Side-chain substitutions in a nanobody against a SLAP domain-containing protein

The target is a SLAP domain-containing protein from Bacillaceae, or possibly one domain of it.

Target sequence: MQRLVLEEAWDRTISQKDREEIERIFQDVVLNLNMGVTFTTVRIAVNHKDERLVTSIIHNRTEQTLIFENTTLEIWVGDNRLAKHTFTYPTLQVPPKTSVPWTFIFPETIELPTNHATLKLKKEK

Starting nanobody, numbered sequentially along the chain: QLQLVESGGGLVQAGGSMRLSCAASRNVDRLLMGWHRQAPGKQRELVAKIGYTKTKYADSVKGRFTISRDNTKNTVYLQMNSLKVEDTAVYYCAAEKALLYEEYWGQGTQVTVSS

Modelled complex:
Amino acid sequence: MQRLVLEEAWDRTISQKDREEIERIFQDVVLNLNMGVTFTTVRIAVNHKDERLVTSIIHNRTEQTLIFENTTLEIWVGDNRLAKHTFTYPTLQVPPKTSVPWTFIFPETIELPTNHATLKLKKEK
Amino acid sequence: QLQLVESGGGLVQAGGSMRLSCAASRNVDRLLMGWHRQAPGKQRELVAKIGYTKTKYADSVKGRFTISRDNTKNTVYLQMNSLKVEDTAVYYCAAEKALLYEEYWGQGTQVTVSS
């Protein structure tokens, strides 16, 4: 069974409204999760620096814990890659069969549809 | 603490229809609800699941079975059409709380499809 886990700081600070939204999204997406590491976009926001804050649920359906050490994520709309960025989050771990919400900040500025962009893990060679 | 009670099973001829109901003892709107079945001598298998707005079906029942819920009655349904002898099984209602890793099961209702 895939579990939904909120990272400790998220669990302490998230509003009830946002928690319920994430739970509802998870309840639908878990029905048909693909194998491997996938992402479900919850929202995209823009901060005062024109950075894109991409809030996603990270789904790990592998047998290994996912860590973020020099890990490159790409933003896609359809077949178009719109951005990429490399992340290191020492405290973020996603165990096997576990989904974790997280906000990724992409420093490049582009126009994004708020509900159509997806994250993808860049495949290793 | 959550109780699930199935009803609506019985004997039906092949090609017939039947609707199963699962009454929950409390609100289940935020739970993953589903139906499973177990035929004699076989492992229990998923039949259908329903999330917030989406559904999932086993390949063997797609196009014939429909899962639905009525949140005002805390009830989940399984509409079974074009029934086959191989659909004969005990049907179980299940509920899952993903954040708590908790599963709840009904006691089951027998469905027997005769030729």

All structures and effects on binding described here are a computer model's estimates, plausible but not measured.

The first variant is Y101→T, in the binder's CDR3, where the tyrosine rests against target M1 and R3. Under this variant, interaction with the target is predicted to be essentially unaffected, so the starting design remains the parent, the best design so far. Threonine reaches the same residues, and binder Y52 gains contact with target Q27. The aromatic ring seems dispensable here.

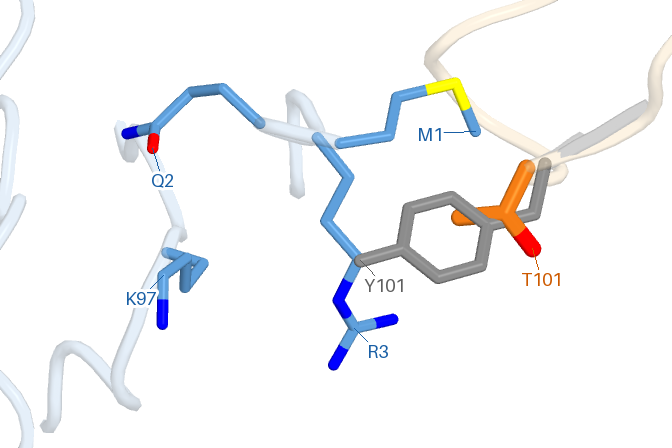
Y101→T near target M1, Q2 and R3, with the old side chain in gray, the new one in orange and target residues in blue. In every panel, a dashed line is a polar contact in that particular model; a bond that most other predictions lack is treated as absent in the text.

K97→R changes a CDR3 lysine that has no lasting contact with the target. If the binder undergoes this substitution, its complex is expected to form more readily, and the variant becomes the parent. Arginine forms a salt bridge with target E23, while binder L99 gains contact with target L6. Since both side chains are positive, arginine's longer reach and broader charged group probably make the difference.

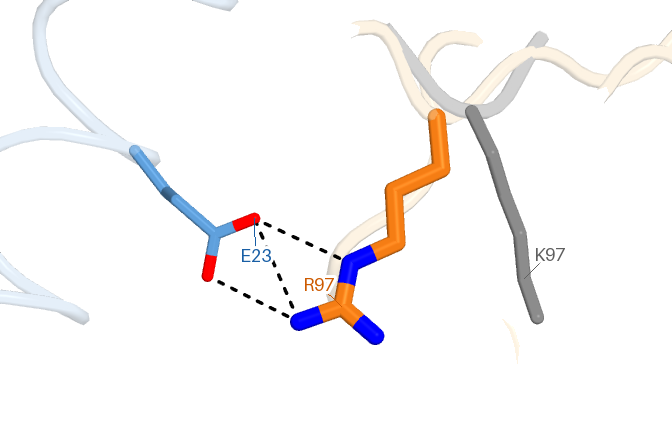
K97→R beside target E23.

L99→M replaces a CDR3 leucine nestled against target L4, L6 and E23. Against the target, this variant is predicted to perform on par with the parent, and leucine stays. Methionine keeps the same neighbors, suggesting that either hydrophobic side chain fits. The salt bridge from binder R97 to target E23 and a backbone hydrogen bond between binder L31 and target Q27 are lost, with no evident cost.

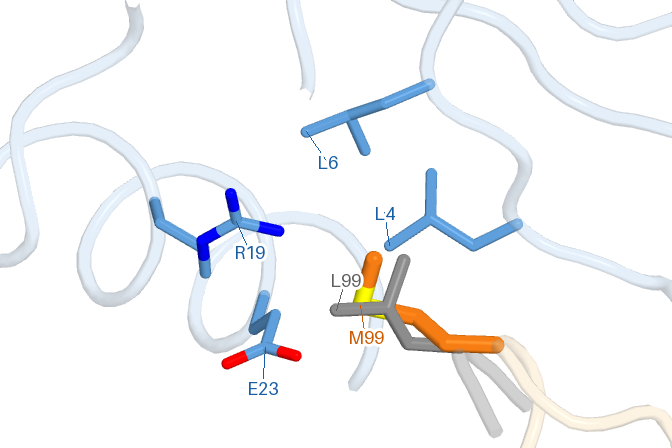
L99→M among target L4, L6, R19 and E23.

L31→Y alters the binder's CDR1, at a leucine that shares a backbone hydrogen bond with target Q27. Should it be adopted, the target is expected to be held more tightly, and the substitution is carried forward. Tyrosine keeps that bond and adds no new contact, so the contacts do not explain the gain.

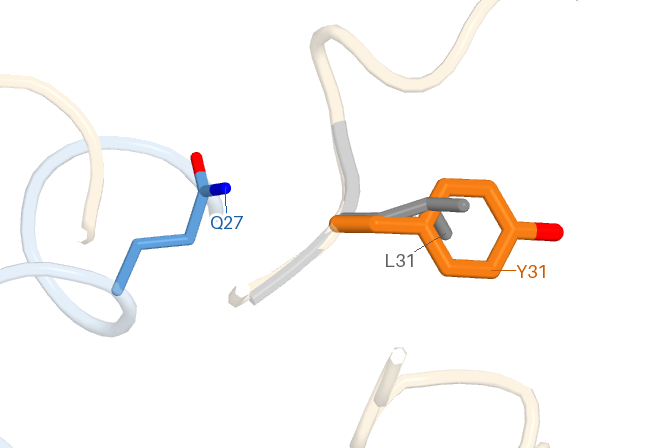
Binder L31→Y beside target Q27.

T53→H is in CDR2, where threonine hydrogen-bonds to target D28 through both backbone and side chain. It yields a binder predicted to grip the target about as firmly as the parent, which is retained. Histidine preserves only the backbone bond, suggesting that the threonine hydroxyl is not essential.

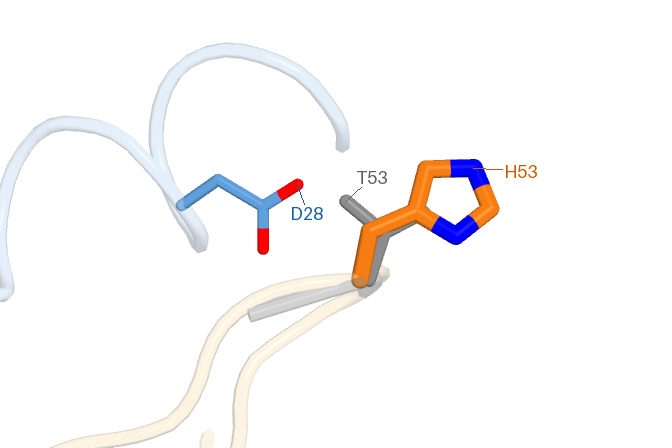
T53→H beside target D28.

E102→W replaces a CDR3 glutamate that only grazes target M1. With this substitution, the modelled binder appears to bind less tightly, so glutamate stays. Tryptophan finds no stable partner on the target, although binder Y52 gains contact with target Q27. A bulky ring may be awkward at this edge of the interface, but the contacts give no clear cause.

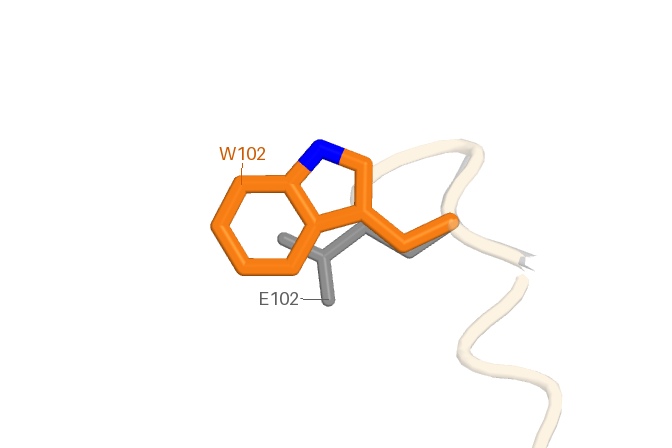
E102→W, with no target residue near enough to show.

D29→V changes a CDR1 aspartate linked to target Q27 by a backbone hydrogen bond. Under this variant, the predicted interaction is about the same, and the parent stands. Valine keeps the bond, which presumably depends little on the side chain's charge.

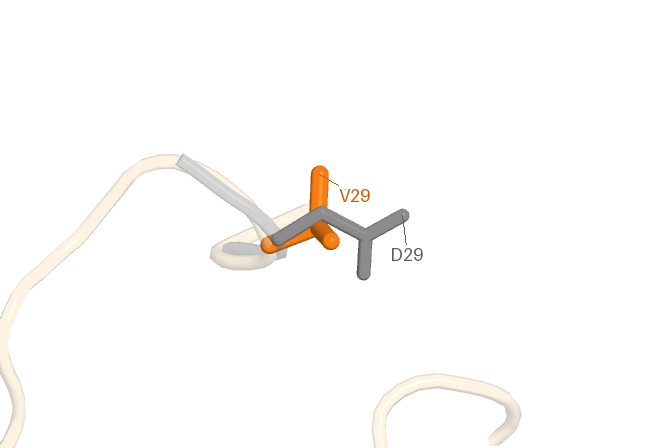
Binder D29→V, with no target residue near enough to show.

R97→K returns lysine to the CDR3 position where arginine lies against target E23 and forms a salt bridge with it. If the binder undergoes this reversal, the complex is expected to form less readily, so arginine is kept. Lysine loses the bridge and merely brushes target M1. Positive charge alone appears insufficient here.

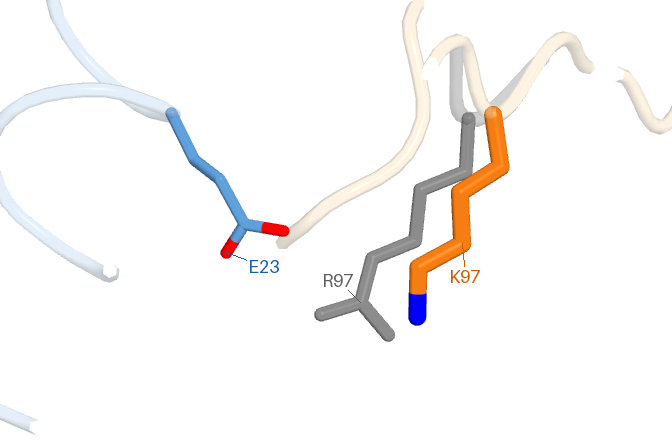
R97→K beside target E23.

Y52→L replaces a CDR2 tyrosine that leans on target R24 and shares a backbone hydrogen bond with target D28. In the prediction, this variant performs far worse than the parent and is set aside. Leucine retains these contacts, but binder K56 loses its hydrogen bond to the backbone of target L31. A branched side chain may fit against arginine less well than a flat ring does, shifting the rest of the loop.

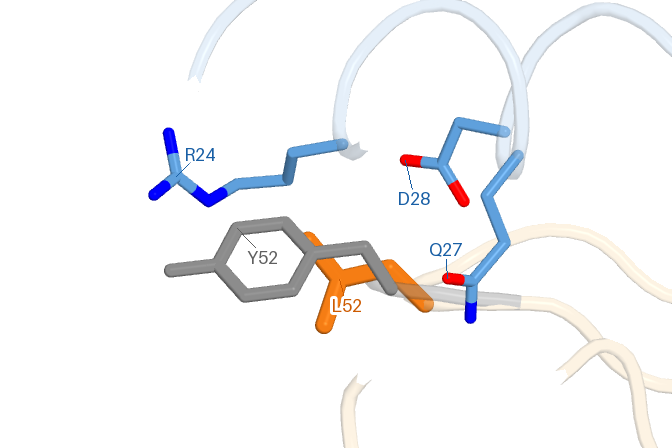
Y52→L with target R24, Q27 and D28.

E102→R reverses the charge of the CDR3 glutamate that skims target M1. Should it be adopted, the target is expected to be held about equally tightly, and the parent is unchanged. Arginine makes the same faint contact. Charge seems to matter little here, so tryptophan's penalty more likely reflects its shape or hydrophobicity.

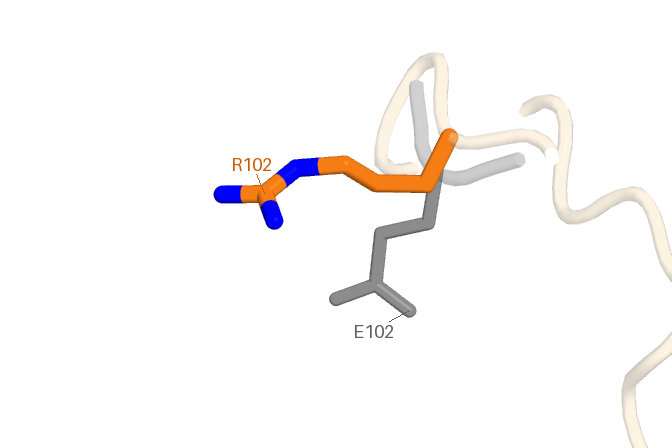
E102→R, with no target residue near enough to show.

Y52→N puts a small amide in place of the CDR2 tyrosine that meets target R24 and D28. This yields a binder predicted to grip less firmly than the parent, so tyrosine stays. Asparagine still touches R24 and keeps the backbone bond to D28, while binder L99 loses contact with target R19. The smaller side chain probably covers R24 less fully than the ring does.

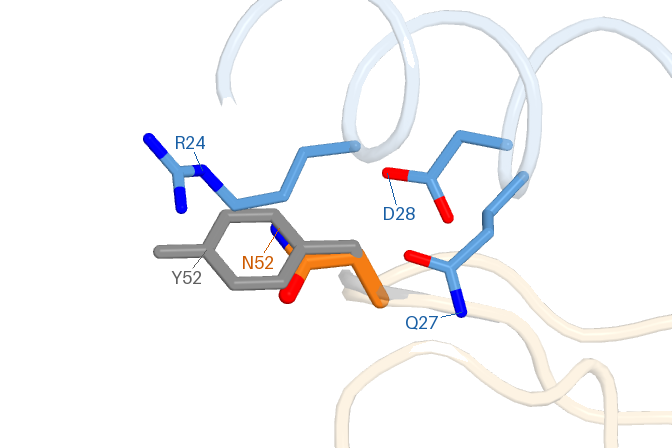
Y52→N with target R24, Q27 and D28.

D29→H changes the CDR1 aspartate with the backbone hydrogen bond to target Q27. With histidine, the modelled binder appears to bind just as tightly, and the parent is retained. Histidine makes only glancing contact with Q27. Binder Y31 also loses its backbone bond to that residue, and binder R30 no longer rests on target E23. This stretch of CDR1 seems to tolerate some rearrangement.

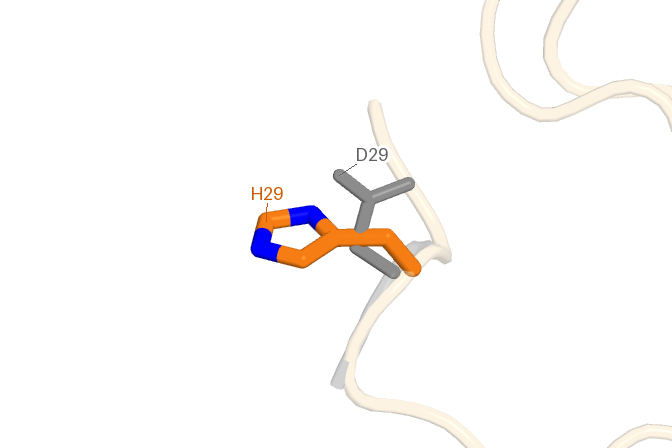
Binder D29→H, with no target residue near enough to show.

Y52→R introduces a positive charge where the CDR2 tyrosine lies against target R24 and has a backbone bond to target D28. Under this variant, interaction is predicted to be strongly disfavored, and the parent stands. Arginine contacts both residues and forms a salt bridge with D28, but brings its charge close to the positive R24. Binder K54 loses its backbone bond to D28, and binder K56 its bond to the backbone of target L31. Repulsion and a disturbed loop probably outweigh the new bridge.

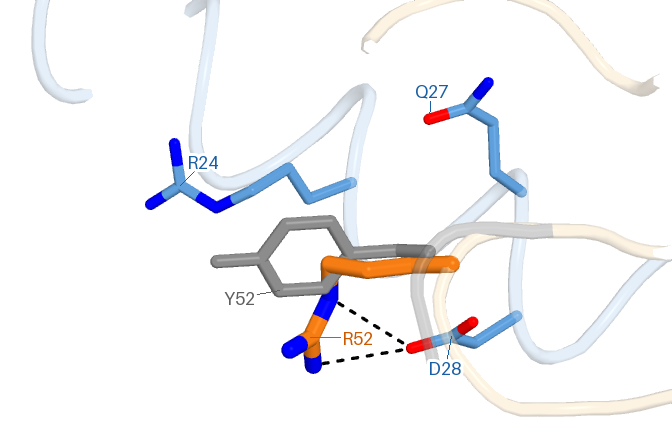
Y52→R with target R24, Q27 and D28.

G51→N adds a side chain to a CDR2 glycine in light contact with target Q27, D28 and L31. If the binder undergoes this substitution, the complex is expected to form far less readily, so glycine stays. The variant cannot be placed reliably on the target, leaving its contacts unknown. There may be no room for asparagine, or the loop may need glycine's backbone freedom.

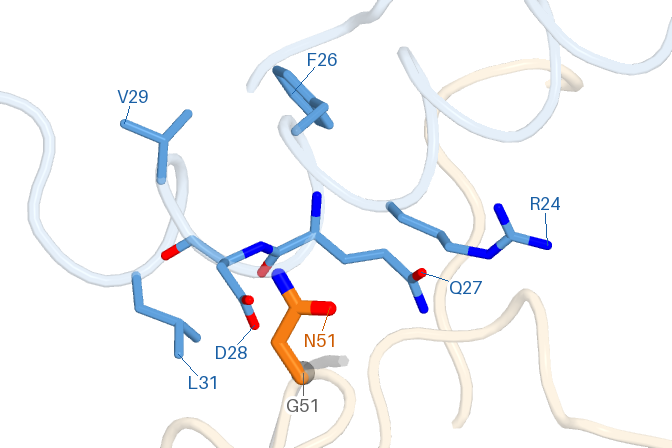
G51→N laid onto the parent's pose, near target residues including Q27, D28 and L31.

Y52→G removes the side chain of the CDR2 tyrosine that contacts target R24 and D28. Against the target, the variant's computed performance is far worse than the parent's, and it is dropped. The backbone bond to D28 survives, but the R24 contact disappears. So do the hydrogen bonds from binder D29, K54 and K56 to target Q27, D28 and L31, respectively. The ring likely helps seat the surrounding loops.

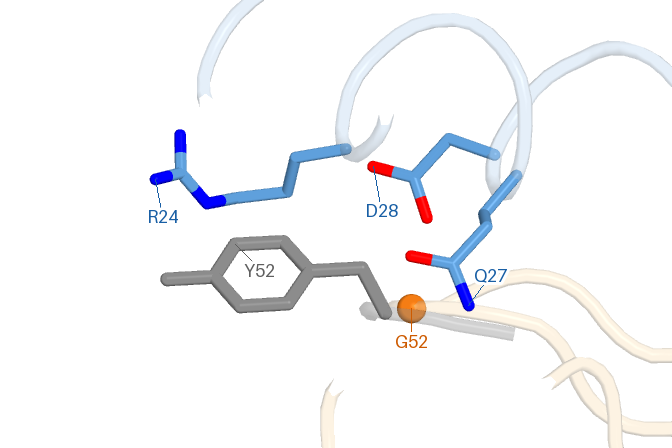
Y52→G with target R24, Q27 and D28.

L32→V shortens a CDR1 leucine that sits against target L31. Should it be adopted, the target is predicted to be held more tightly, and this variant becomes the parent. Valine rests against target Q27 instead, and binder Y52 also gains contact with Q27. The smaller side chain may let the target helix settle more snugly against CDR1 and CDR2.

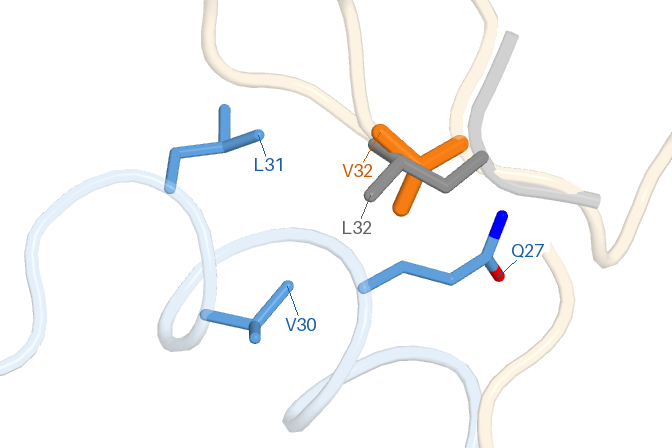
L32→V with target Q27, V30 and L31.

R97→K is now made in the parent carrying V32, where the CDR3 arginine still pairs with target E23. It yields a binder expected to grip less firmly, so arginine remains. Lysine scarcely reaches E23. Binder R30 forms a salt bridge with E23 instead, but loses its backbone bond to target Q27. That rearrangement apparently cannot replace the bridge from position 97.

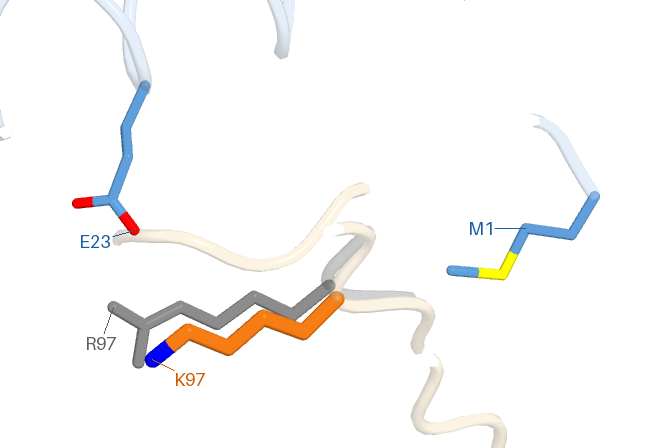
R97→K with target M1 and E23.

Y52→G is made in the same parent, whose CDR2 tyrosine lies against target R24 and Q27 and has a backbone bond to target D28. With glycine, the modelled binder appears to bind far less tightly, and tyrosine is kept. Only the D28 bond remains at this position. Hydrogen bonds from binder R30, K56 and A98 to target Q27, L31 and L4, respectively, are also lost, suggesting that the ring steadies contacts well beyond its own loop.

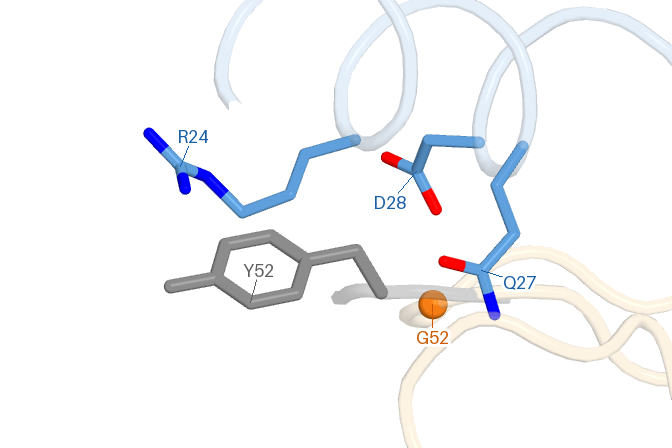
Y52→G in the V32 parent, with target R24, Q27 and D28.

The best design overall carries L31→Y/L32→V/K97→R. It is predicted to bind far better than the starting nanobody, and its interface is modelled with confidence.

Final sequence: QLQLVESGGGLVQAGGSMRLSCAASRNVDRYVMGWHRQAPGKQRELVAKIGYTKTKYADSVKGRFTISRDNTKNTVYLQMNSLKVEDTAVYYCAAERALLYEEYWGQGTQVTVSS

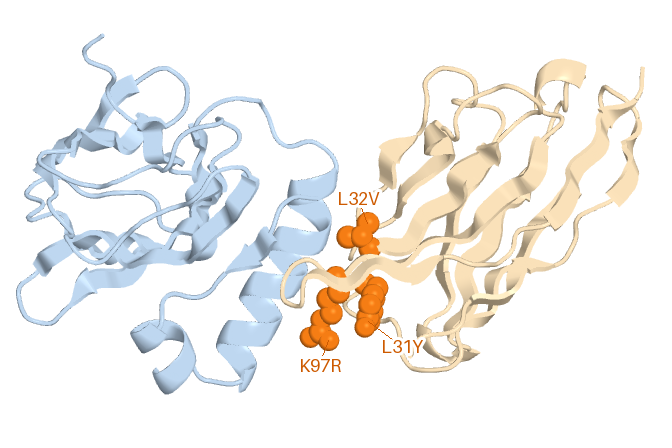
The whole final complex, with the target in pale blue, the binder in pale orange and the side chains of L31→Y/L32→V/K97→R as orange spheres.

The predictions favor a binder that engages the target's helical surface from E20 to L31, while CDR3 also covers target M1, R3 and L4. The most sensitive positions tested are in CDR2. Binder position 52 favors tyrosine against target R24 and Q27: asparagine is worse, and leucine, arginine and glycine are far worse. Position 51 strongly favors glycine over asparagine. Nearby, binder residues 52 to 54 hydrogen-bond to target D28, and the bond from binder K56 to target L31 is lost in every severe setback at position 52.

In CDR3, the predictions favor arginine over lysine at position 97, where it can pair with target E23. In CDR1, they favor a compact valine at 32 and, for reasons the contacts leave open, tyrosine at 31, alongside the salt bridge from binder R30 to target E20. Binder positions 29, 53, 99 and 101 accept the alternatives tried without clear gain, and 102 accepts either charge. The changes to avoid are losing the ring at 52, placing a positive charge there beside target R24, crowding position 51, returning to lysine at 97 and putting tryptophan at 102.